# Binder mutations at the ArsD interface

The target is arsenical resistance operon trans-acting repressor ArsD: MKKMIIFDPAMCCSTGVCGPSVNPELLRVSTLINNLNSKGILVERYNLTSNPQIFVDNKTINEILMKQGVDVLPVTVVDGKVVKMGSYPTNDEFCNLLEISSDLLKVEEKRSNTCCCKGGCC

The starting minibinder is: SLHAFMPILRNIANVLVLAIKKILRRHGLPMPKGLDEKFIAALKRSAGMTEREAERDFRAVLAEVPGVSPELRRQIVGTFKRLHRFIRRRRQ

The predicted pose of the binder on its target:
């Protein structure tokens, strides 16, 4: 089973819902990851605002940040190897990188979990 | 050991500064010249402080950044507090 970690930029929440507008890309990624996690496929997310200690402890992301700065984020790492920088994977890329069928991307409406933050935005 | 702790402390401070720069930039605010070094110094000083003392000291440095809204200040202070807690754990 592949282990994917996504290192998000500094943001108030992972969905990108912070006020009246919604970032469709962040919503897509959050929805996809929630669906995969509900099916037992491990995808972890950490962002620079809420989880800064991870950006210190994880040698892969720390080295990239120290050399290239924050503009490389988001960064996707699979089994310790950087596979994408500067943007999130597409849905097809998620399937390829995780070695899963695209049929697993189908979302049951009742089980979809799209939340900005507990009790609201930041 | 003290030798291992000092490089880690500088790395943590650099992560803090990168986080602050990104948060400020997202809201159209520049990092004032020389203030990044003051944030680094504040984080280093915090290693010997309680959480309350460290937050008070950091907030004083953050007050030098003009135009920071209460919500933005909360985000930056929150990031600092997480890193300070991380520092205290590593010193134990």
């Amino acid at each position: 089973m592949k282990k994917m970690i996504i290192f998000d930029p500094a943001m108030c929440c992972s969905t990108g819902v912070c006020g009246p507008s919604v970032n469709p890309e962040l919503l897509r990624v959050s929805t996809l990851i929630n669906n995969l996690n509900s099916k037992g496929i491990l995808v972890e997310r950490y962002n620079l605002t809420s989880n800064p200690q991870i950006f210190v402890d994880n040698k892969t992301i720390n080295e990239i940040l120290m050399k290239q700065g924050v503009d490389v984020l988001p960064v996707t790492v699979v089994d310790g190897k950087v596979v994408k920088m500067g943007s999130y994977p597409t849905n097809d890329e998620f399937c390829n990188l995780l070695e899963i069928s695209s049929d697993l991307l189908k979302v049951e409406e009742k089980r979809s979990n799209t939340c900005c933050c507990k009790g609201g935005c930041c | 050991s003290l030798h291992a702790f000092m490089p880690i402390l500088r790395n943590i401070a650099n992560v803090l500064v990168l986080a602050i720069k990104k948060i400020l930039r997202r809201h159209g605010l520049p990092m004032p010249k020389g203030l990044d070094e003051k944030f680094i110094a504040a984080l280093k000083r915090s290693a010997g402080m309680t959480e309350r003392e460290a937050e008070r000291d950091f907030r004083a440095v953050l007050a030098e950044v003009p135009g920071v809204s209460p919500e933005l200040r909360r985000q930056i202070v929150g990031t600092f507090k997480r890193l300070h807690r991380f520092i205290r754990r590593r010193r134990q």

All structures and binding effects here are computed predictions, not experimental measurements.

## The early turns of helix 1

Is binding lower or higher after mutating the starting binder's asparagine 11, which hydrogen-bonds to target Asn62, to valine?

Prediction: Much lower. The design has no reliable pose on ArsD. Valine's branched, nonpolar side chain may suit this spot poorly.

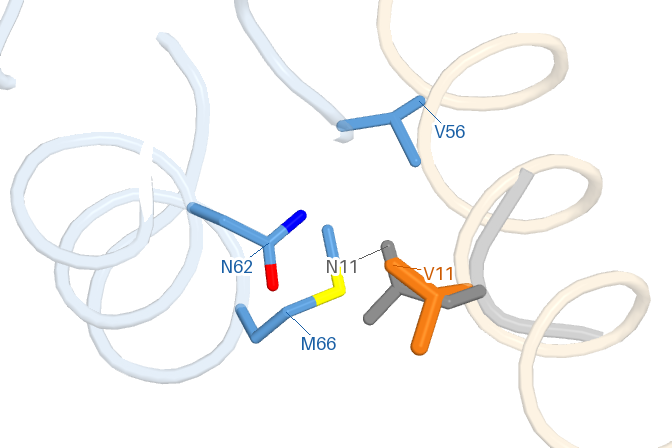
Asparagine 11 to valine, overlaid on the earlier pose, with the old side chain gray, the new one orange and target Val56, Asn62 and Met66 blue. Here and below, any dashes link polar atoms that lie close in one sampled model; the text counts only contacts that most of the models share.

Binder Val15 rests against target Phe55 and Val56. What does valine 15 to phenylalanine do to binding?

Prediction: Greatly reduced binding. No convincing complex forms, perhaps because the ring needs more room than the site offers.

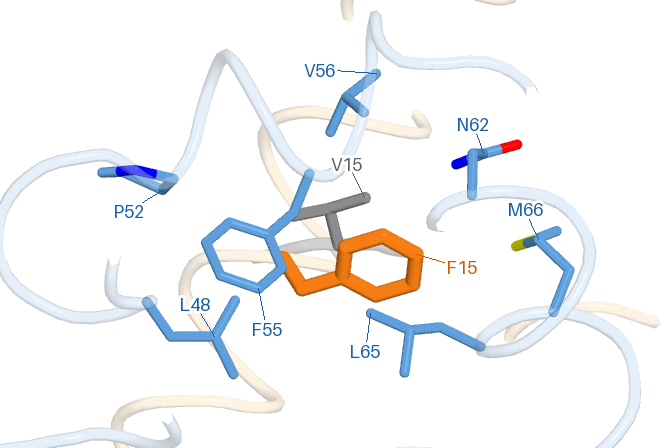
Valine 15 to phenylalanine, with target residues including Phe55 and Val56.

Binder Ile12 lies against target Val56. Does isoleucine 12 to alanine cost any binding?

Prediction: No, it gains binding, and this design replaces the start as the reference for comparison. Alanine still meets Val56. Binder Lys22 gains a salt bridge to target Asp71, while binder Asn11 loses its hydrogen bond to target Asn62. The smaller side chain may let the helix settle differently.

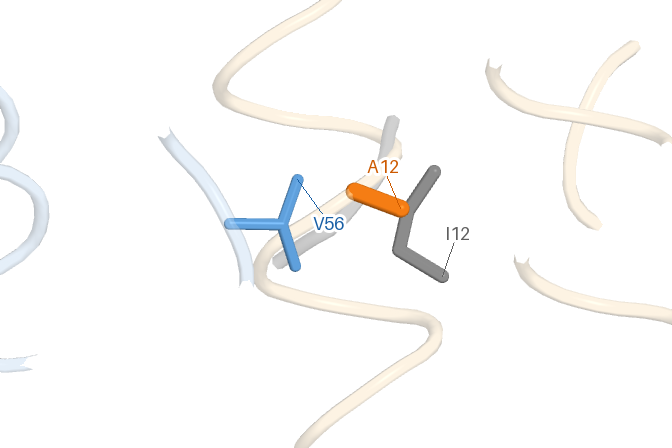
Isoleucine 12 to alanine, beside target Val56.

Binder Asn11 now only grazes target Val56 and Asn62. Does binding rise or fall with asparagine 11 to tyrosine?

Prediction: It falls sharply. The binder cannot be placed with confidence, and the large ring may be hard to accommodate.

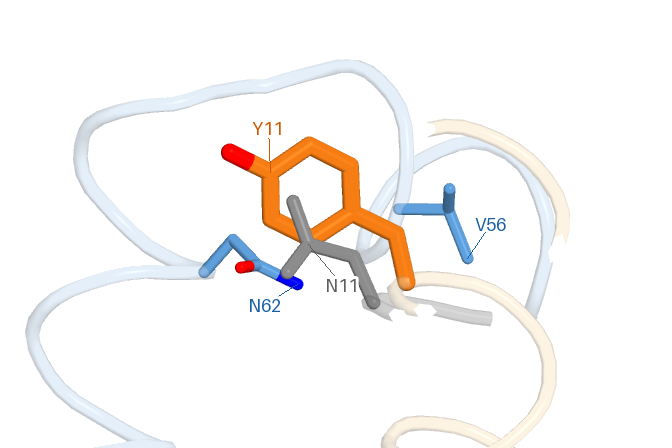
Asparagine 11 to tyrosine, with target Val56 and Asn62.

## Helices 1 and 4 around target Val56

Binder Phe86 covers target Gln53, Val56 and Asp57. How does phenylalanine 86 to leucine affect binding?

Prediction: Essentially unaltered binding, so the reference stays. Leucine keeps the Gln53 and Val56 contacts, and binder Asn11 regains its hydrogen bond to target Asn62. An aromatic ring seems dispensable here.

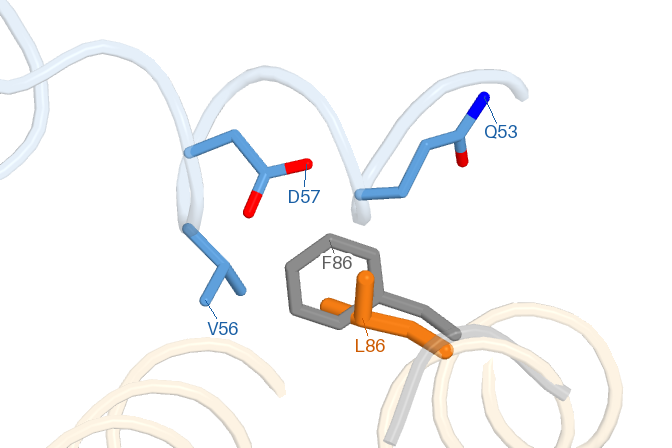
Phenylalanine 86 to leucine, with target Gln53, Val56 and Asp57.

Does phenylalanine 86 to glutamine, replacing the same ring over target Gln53, Val56 and Asp57, cost any binding?

Prediction: Yes, a great deal. Glutamine touches Gln53 and Val56 and hydrogen-bonds to Asp57 and the Gln53 backbone. Those bonds apparently cannot make up for the lost nonpolar surface.

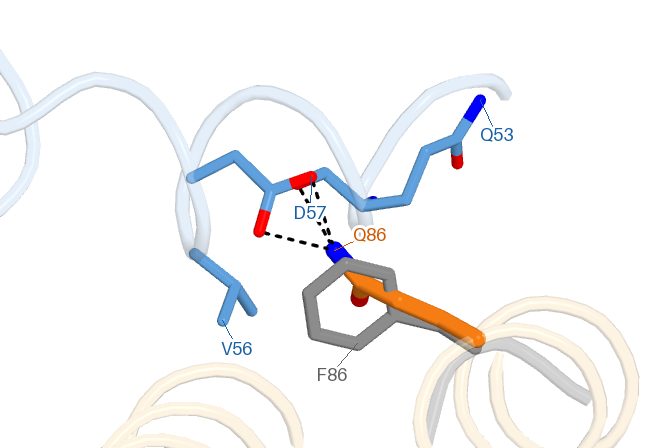
Phenylalanine 86 to glutamine, with target Gln53, Val56 and Asp57.

Is binding lower or higher after mutating binder asparagine 11, which brushes target Val56 and Asn62, to histidine?

Prediction: Far lower. No dependable pose emerges. Histidine can form hydrogen bonds, so polarity alone seems insufficient at this position.

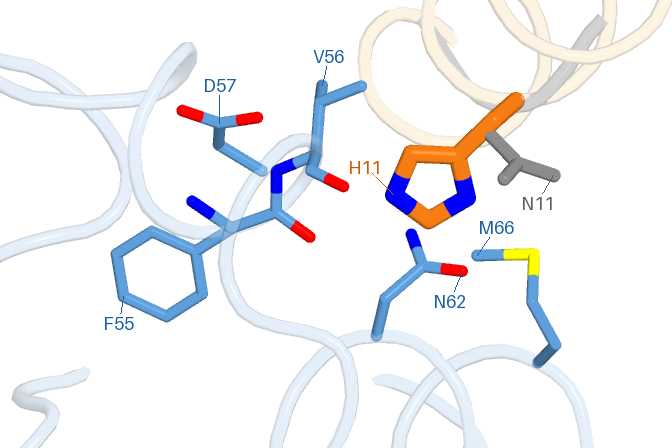
Asparagine 11 to histidine, overlaid on the earlier pose, near target Val56, Asn62 and Met66.

Binder Asn14 sits against target Met66. What follows from mutating asparagine 14 to aspartate?

Prediction: Strongly reduced binding. The Met66 contact persists and the shape hardly changes, so the likely cost is a negative charge beside a nonpolar side chain.

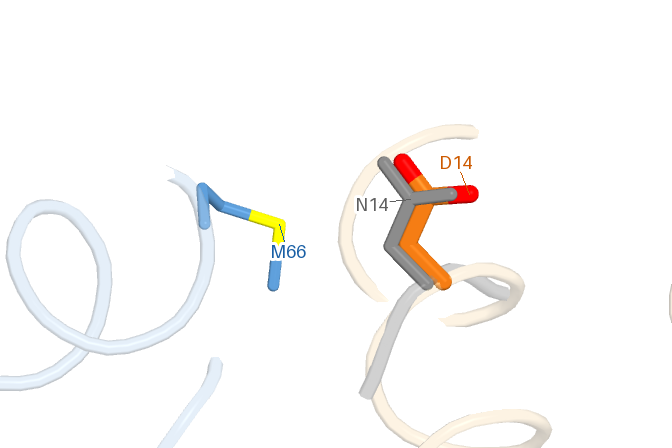
Asparagine 14 to aspartate, beside target Met66.

Is there a penalty for mutating binder phenylalanine 86, in contact with target Gln53, Val56 and Asp57, to arginine?

Prediction: Yes, a heavy loss of binding. Arginine touches Gln53 and forms a salt bridge with Asp57, but the Val56 contact disappears and binder Arg90 loses its own bridge to Asp57. The design seems to trade one bridge for another while giving up hydrophobic packing.

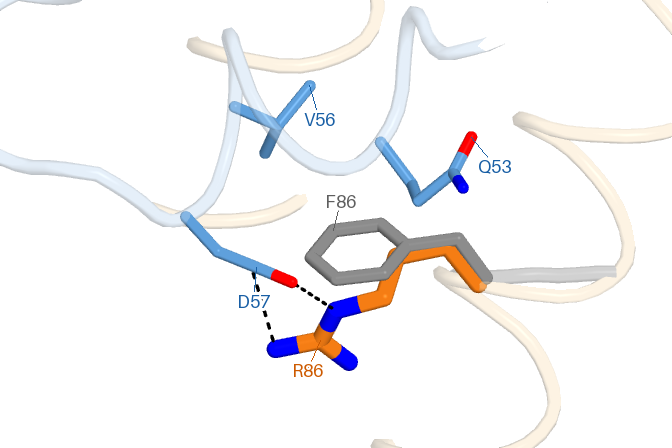
Phenylalanine 86 to arginine, with target Gln53, Val56 and Asp57.

## The target's loops and neighbouring helices

Binder Ile23 scarcely reaches target Ala10 and Thr49. Is binding weaker or stronger with isoleucine 23 to phenylalanine?

Prediction: Neither; it is about the same, and the reference stands. The ring lies against both loop residues, but the fuller contact brings no clear benefit.

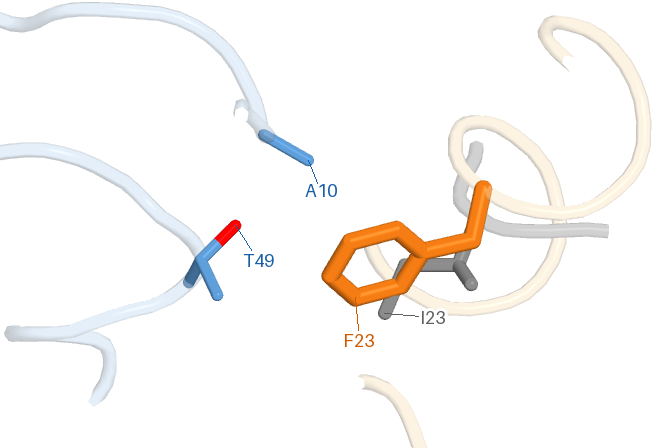
Isoleucine 23 to phenylalanine, with target Ala10 and Thr49.

What happens on mutating binder asparagine 11, still in faint contact with target Val56 and Asn62, to methionine?

Prediction: Binding drops steeply. Methionine skims the same residues, so the contacts do not explain the loss. Every replacement tried is longer, bulkier or branched nearer the backbone, suggesting that asparagine's compact, polar form matters.

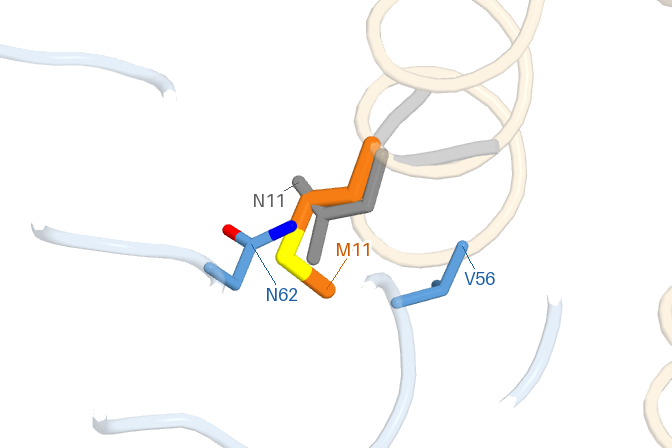
Asparagine 11 to methionine, with target Val56 and Asn62.

Binder Arg82 lies along target Ser50 and Pro52 and hydrogen-bonds to the Ser50 backbone. Does arginine 82 to leucine cost any binding?

Prediction: Yes, much is lost. Leucine touches both residues but cannot make the hydrogen bond, which probably helps anchor helix 4 to this loop.

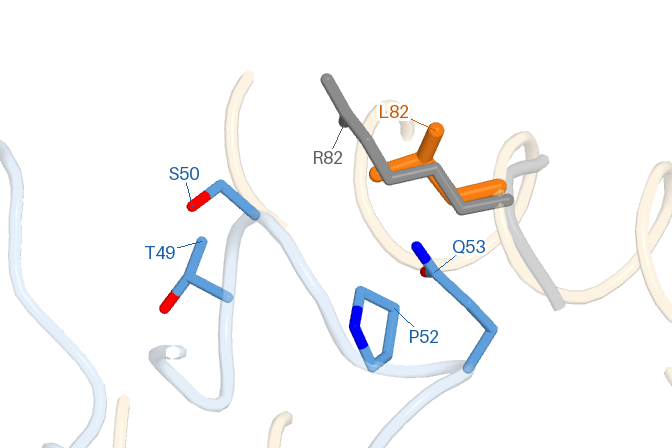
Arginine 82 to leucine, with target Thr49, Ser50, Pro52 and Gln53.

In the reference, binder Val15 nestles among target Pro52, Phe55 and Val56. Is binding lower or higher after valine 15 to methionine?

Prediction: Much lower. The binder's placement becomes uncertain, as with phenylalanine. Even a flexible side chain appears too large for this space.

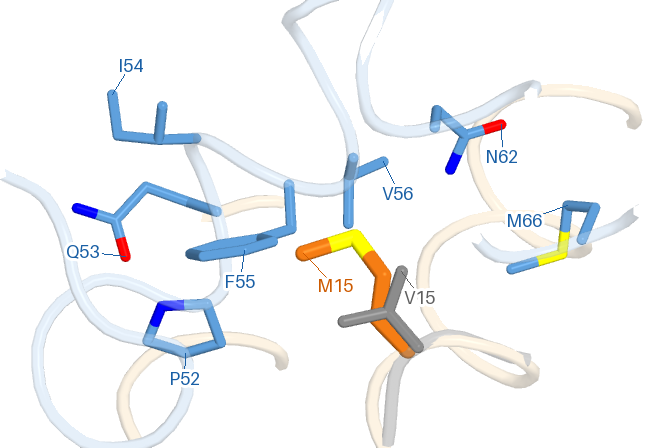
Valine 15 to methionine, overlaid on the earlier pose, near target Pro52, Phe55 and Val56.

Binder Ala19 touches target Leu48. What is the consequence of alanine 19 to lysine?

Prediction: Severely reduced binding. There is no trustworthy pose to inspect, but a long, charged side chain probably fits badly where a methyl group meets leucine.

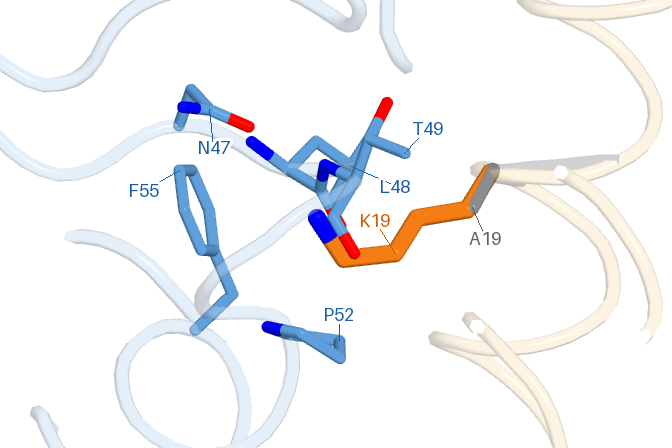
Alanine 19 to lysine, overlaid on the earlier pose, near target Leu48, Thr49 and Phe55.

Does mutating binder isoleucine 23, which only brushes target Ala10 and Thr49, to methionine sacrifice any binding?

Prediction: No, binding improves, and this design becomes the reference, keeping Ala12. Methionine settles against Thr49. Since phenylalanine also reaches that residue without a gain, the benefit may come from how a flexible chain fits the loop.

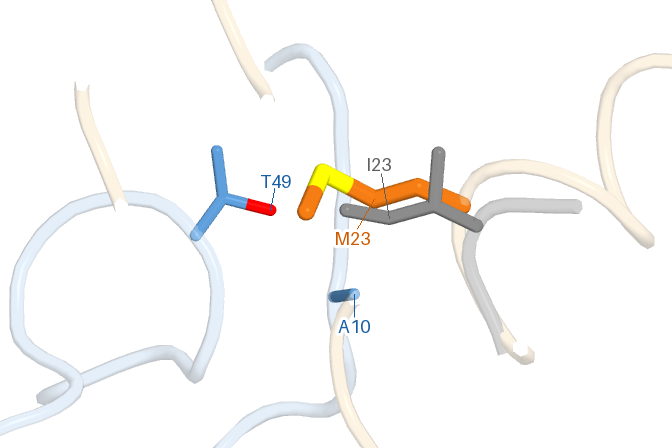
Isoleucine 23 to methionine, with target Ala10 and Thr49.

## Around target Cys12 and Asp57

Binder Gln75 makes glancing contact with target Cys12 and Thr49. Does binding rise or fall with glutamine 75 to histidine?

Prediction: Neither to any clear degree, so the mutation is not kept. Histidine rests on Cys12, while binder Val15 and Leu18 pick up contacts with target Pro52 and Leu65, respectively. These changes seem to add little.

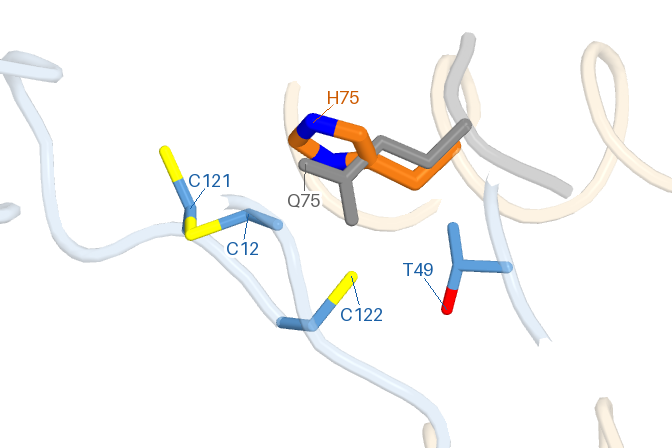
Glutamine 75 to histidine, with target Cys12, Thr49, Cys121 and Cys122.

Binder Phe86 still spans target Gln53, Val56 and Asp57. How does binding respond to phenylalanine 86 to tyrosine?

Prediction: It is practically unaltered, and the reference keeps phenylalanine. Tyrosine preserves the packing and adds a hydrogen bond to Asp57. Nonpolar contact again seems to count for more than an extra polar bond.

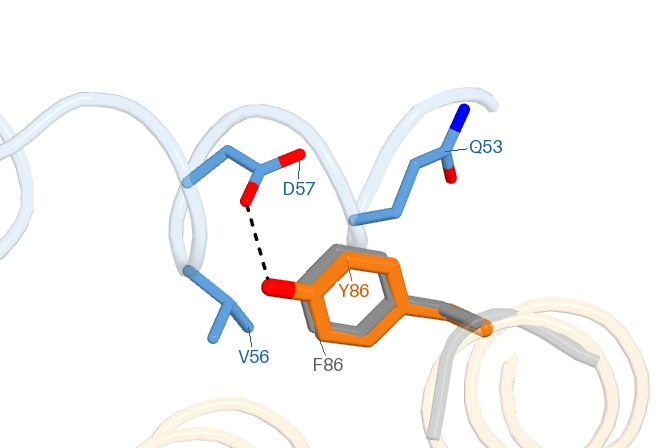
Phenylalanine 86 to tyrosine, with target Gln53, Val56 and Asp57.

In the reference, binder Arg26 only skims target Ala10 and Met11. Does arginine 26 to methionine cost any binding?

Prediction: No, it gains binding, and this design is the new reference. Methionine packs against Ala10 and binder Leu18 gains contact with target Leu65, although binder Lys22 loses its salt bridge to target Asp71. An uncharged side chain may better suit this nonpolar stretch of loop.

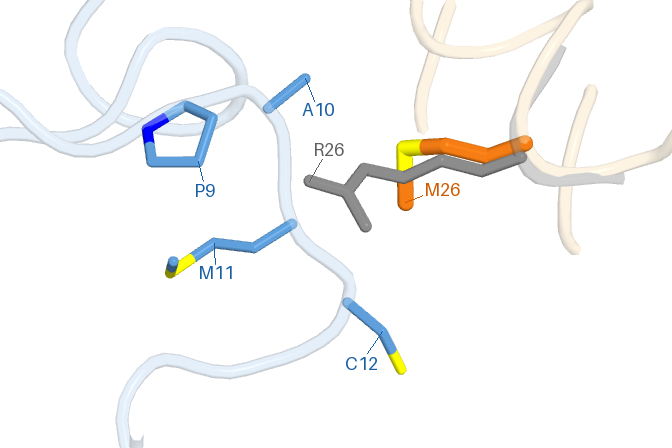
Arginine 26 to methionine, with target Pro9, Ala10, Met11 and Cys12.

Binder Arg90 forms a salt bridge with target Asp57. Is binding lower or higher after arginine 90 to lysine?

Prediction: Neither; it is essentially the same, and arginine stays. Lysine maintains the bridge, suggesting that either positive side chain serves.

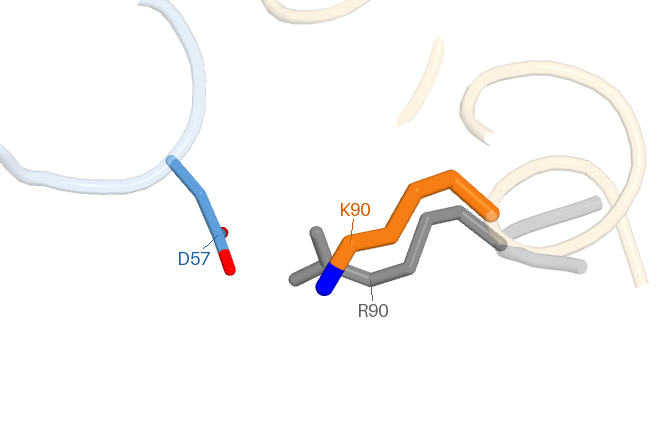
Arginine 90 to lysine, beside target Asp57.

## The whole interface

The best design combines isoleucine 12 to alanine, isoleucine 23 to methionine and arginine 26 to methionine, and is predicted to bind far better than the start.

Its sequence is: SLHAFMPILRNAANVLVLAIKKMLRMHGLPMPKGLDEKFIAALKRSAGMTEREAERDFRAVLAEVPGVSPELRRQIVGTFKRLHRFIRRRRQ

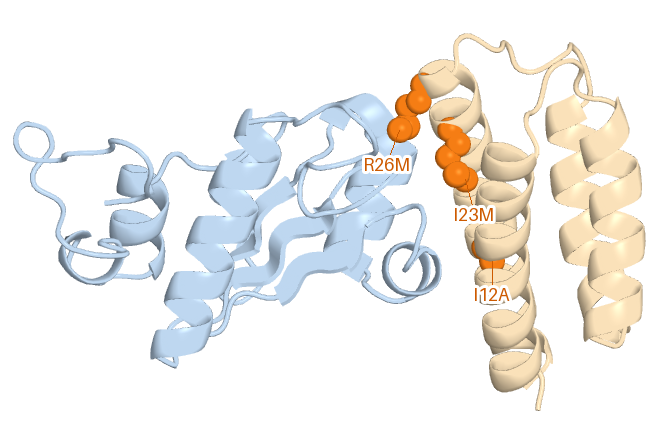
The final complex, with the target pale blue, the binder pale orange and side chains that differ from the start as orange spheres.

In this confidently modelled interface, binder helices 1 and 4 make the contacts. On helix 1, the predictions favor small nonpolar side chains: Ala12 against target Val56, Val15 against target Pro52, Phe55 and Val56, and Ala19 against target Leu48. Further along, they favor methionines at binder positions 23 and 26, reaching target Thr49 and Ala10. Asparagine remains preferred at binder positions 11 and 14.

On helix 4, they favor Arg82 hydrogen-bonded to the target's Ser50 backbone and a largely hydrophobic residue at position 86, whether phenylalanine, leucine or tyrosine, over target Gln53 and Val56. Arginine or lysine at binder position 90 pairs with target Asp57. Binder Leu18, Lys22, Arg25, Thr79 and Leu83 also contact the target, but no design tests alternatives to them.

The predictions argue against replacing binder Asn11, adding bulk at position 15, putting a negative charge at 14 or a long, charged chain at 19, and removing the hydrogen bond at 82. They also disfavor trading hydrophobic packing at 86 for polar contacts, even when new hydrogen bonds or a salt bridge form.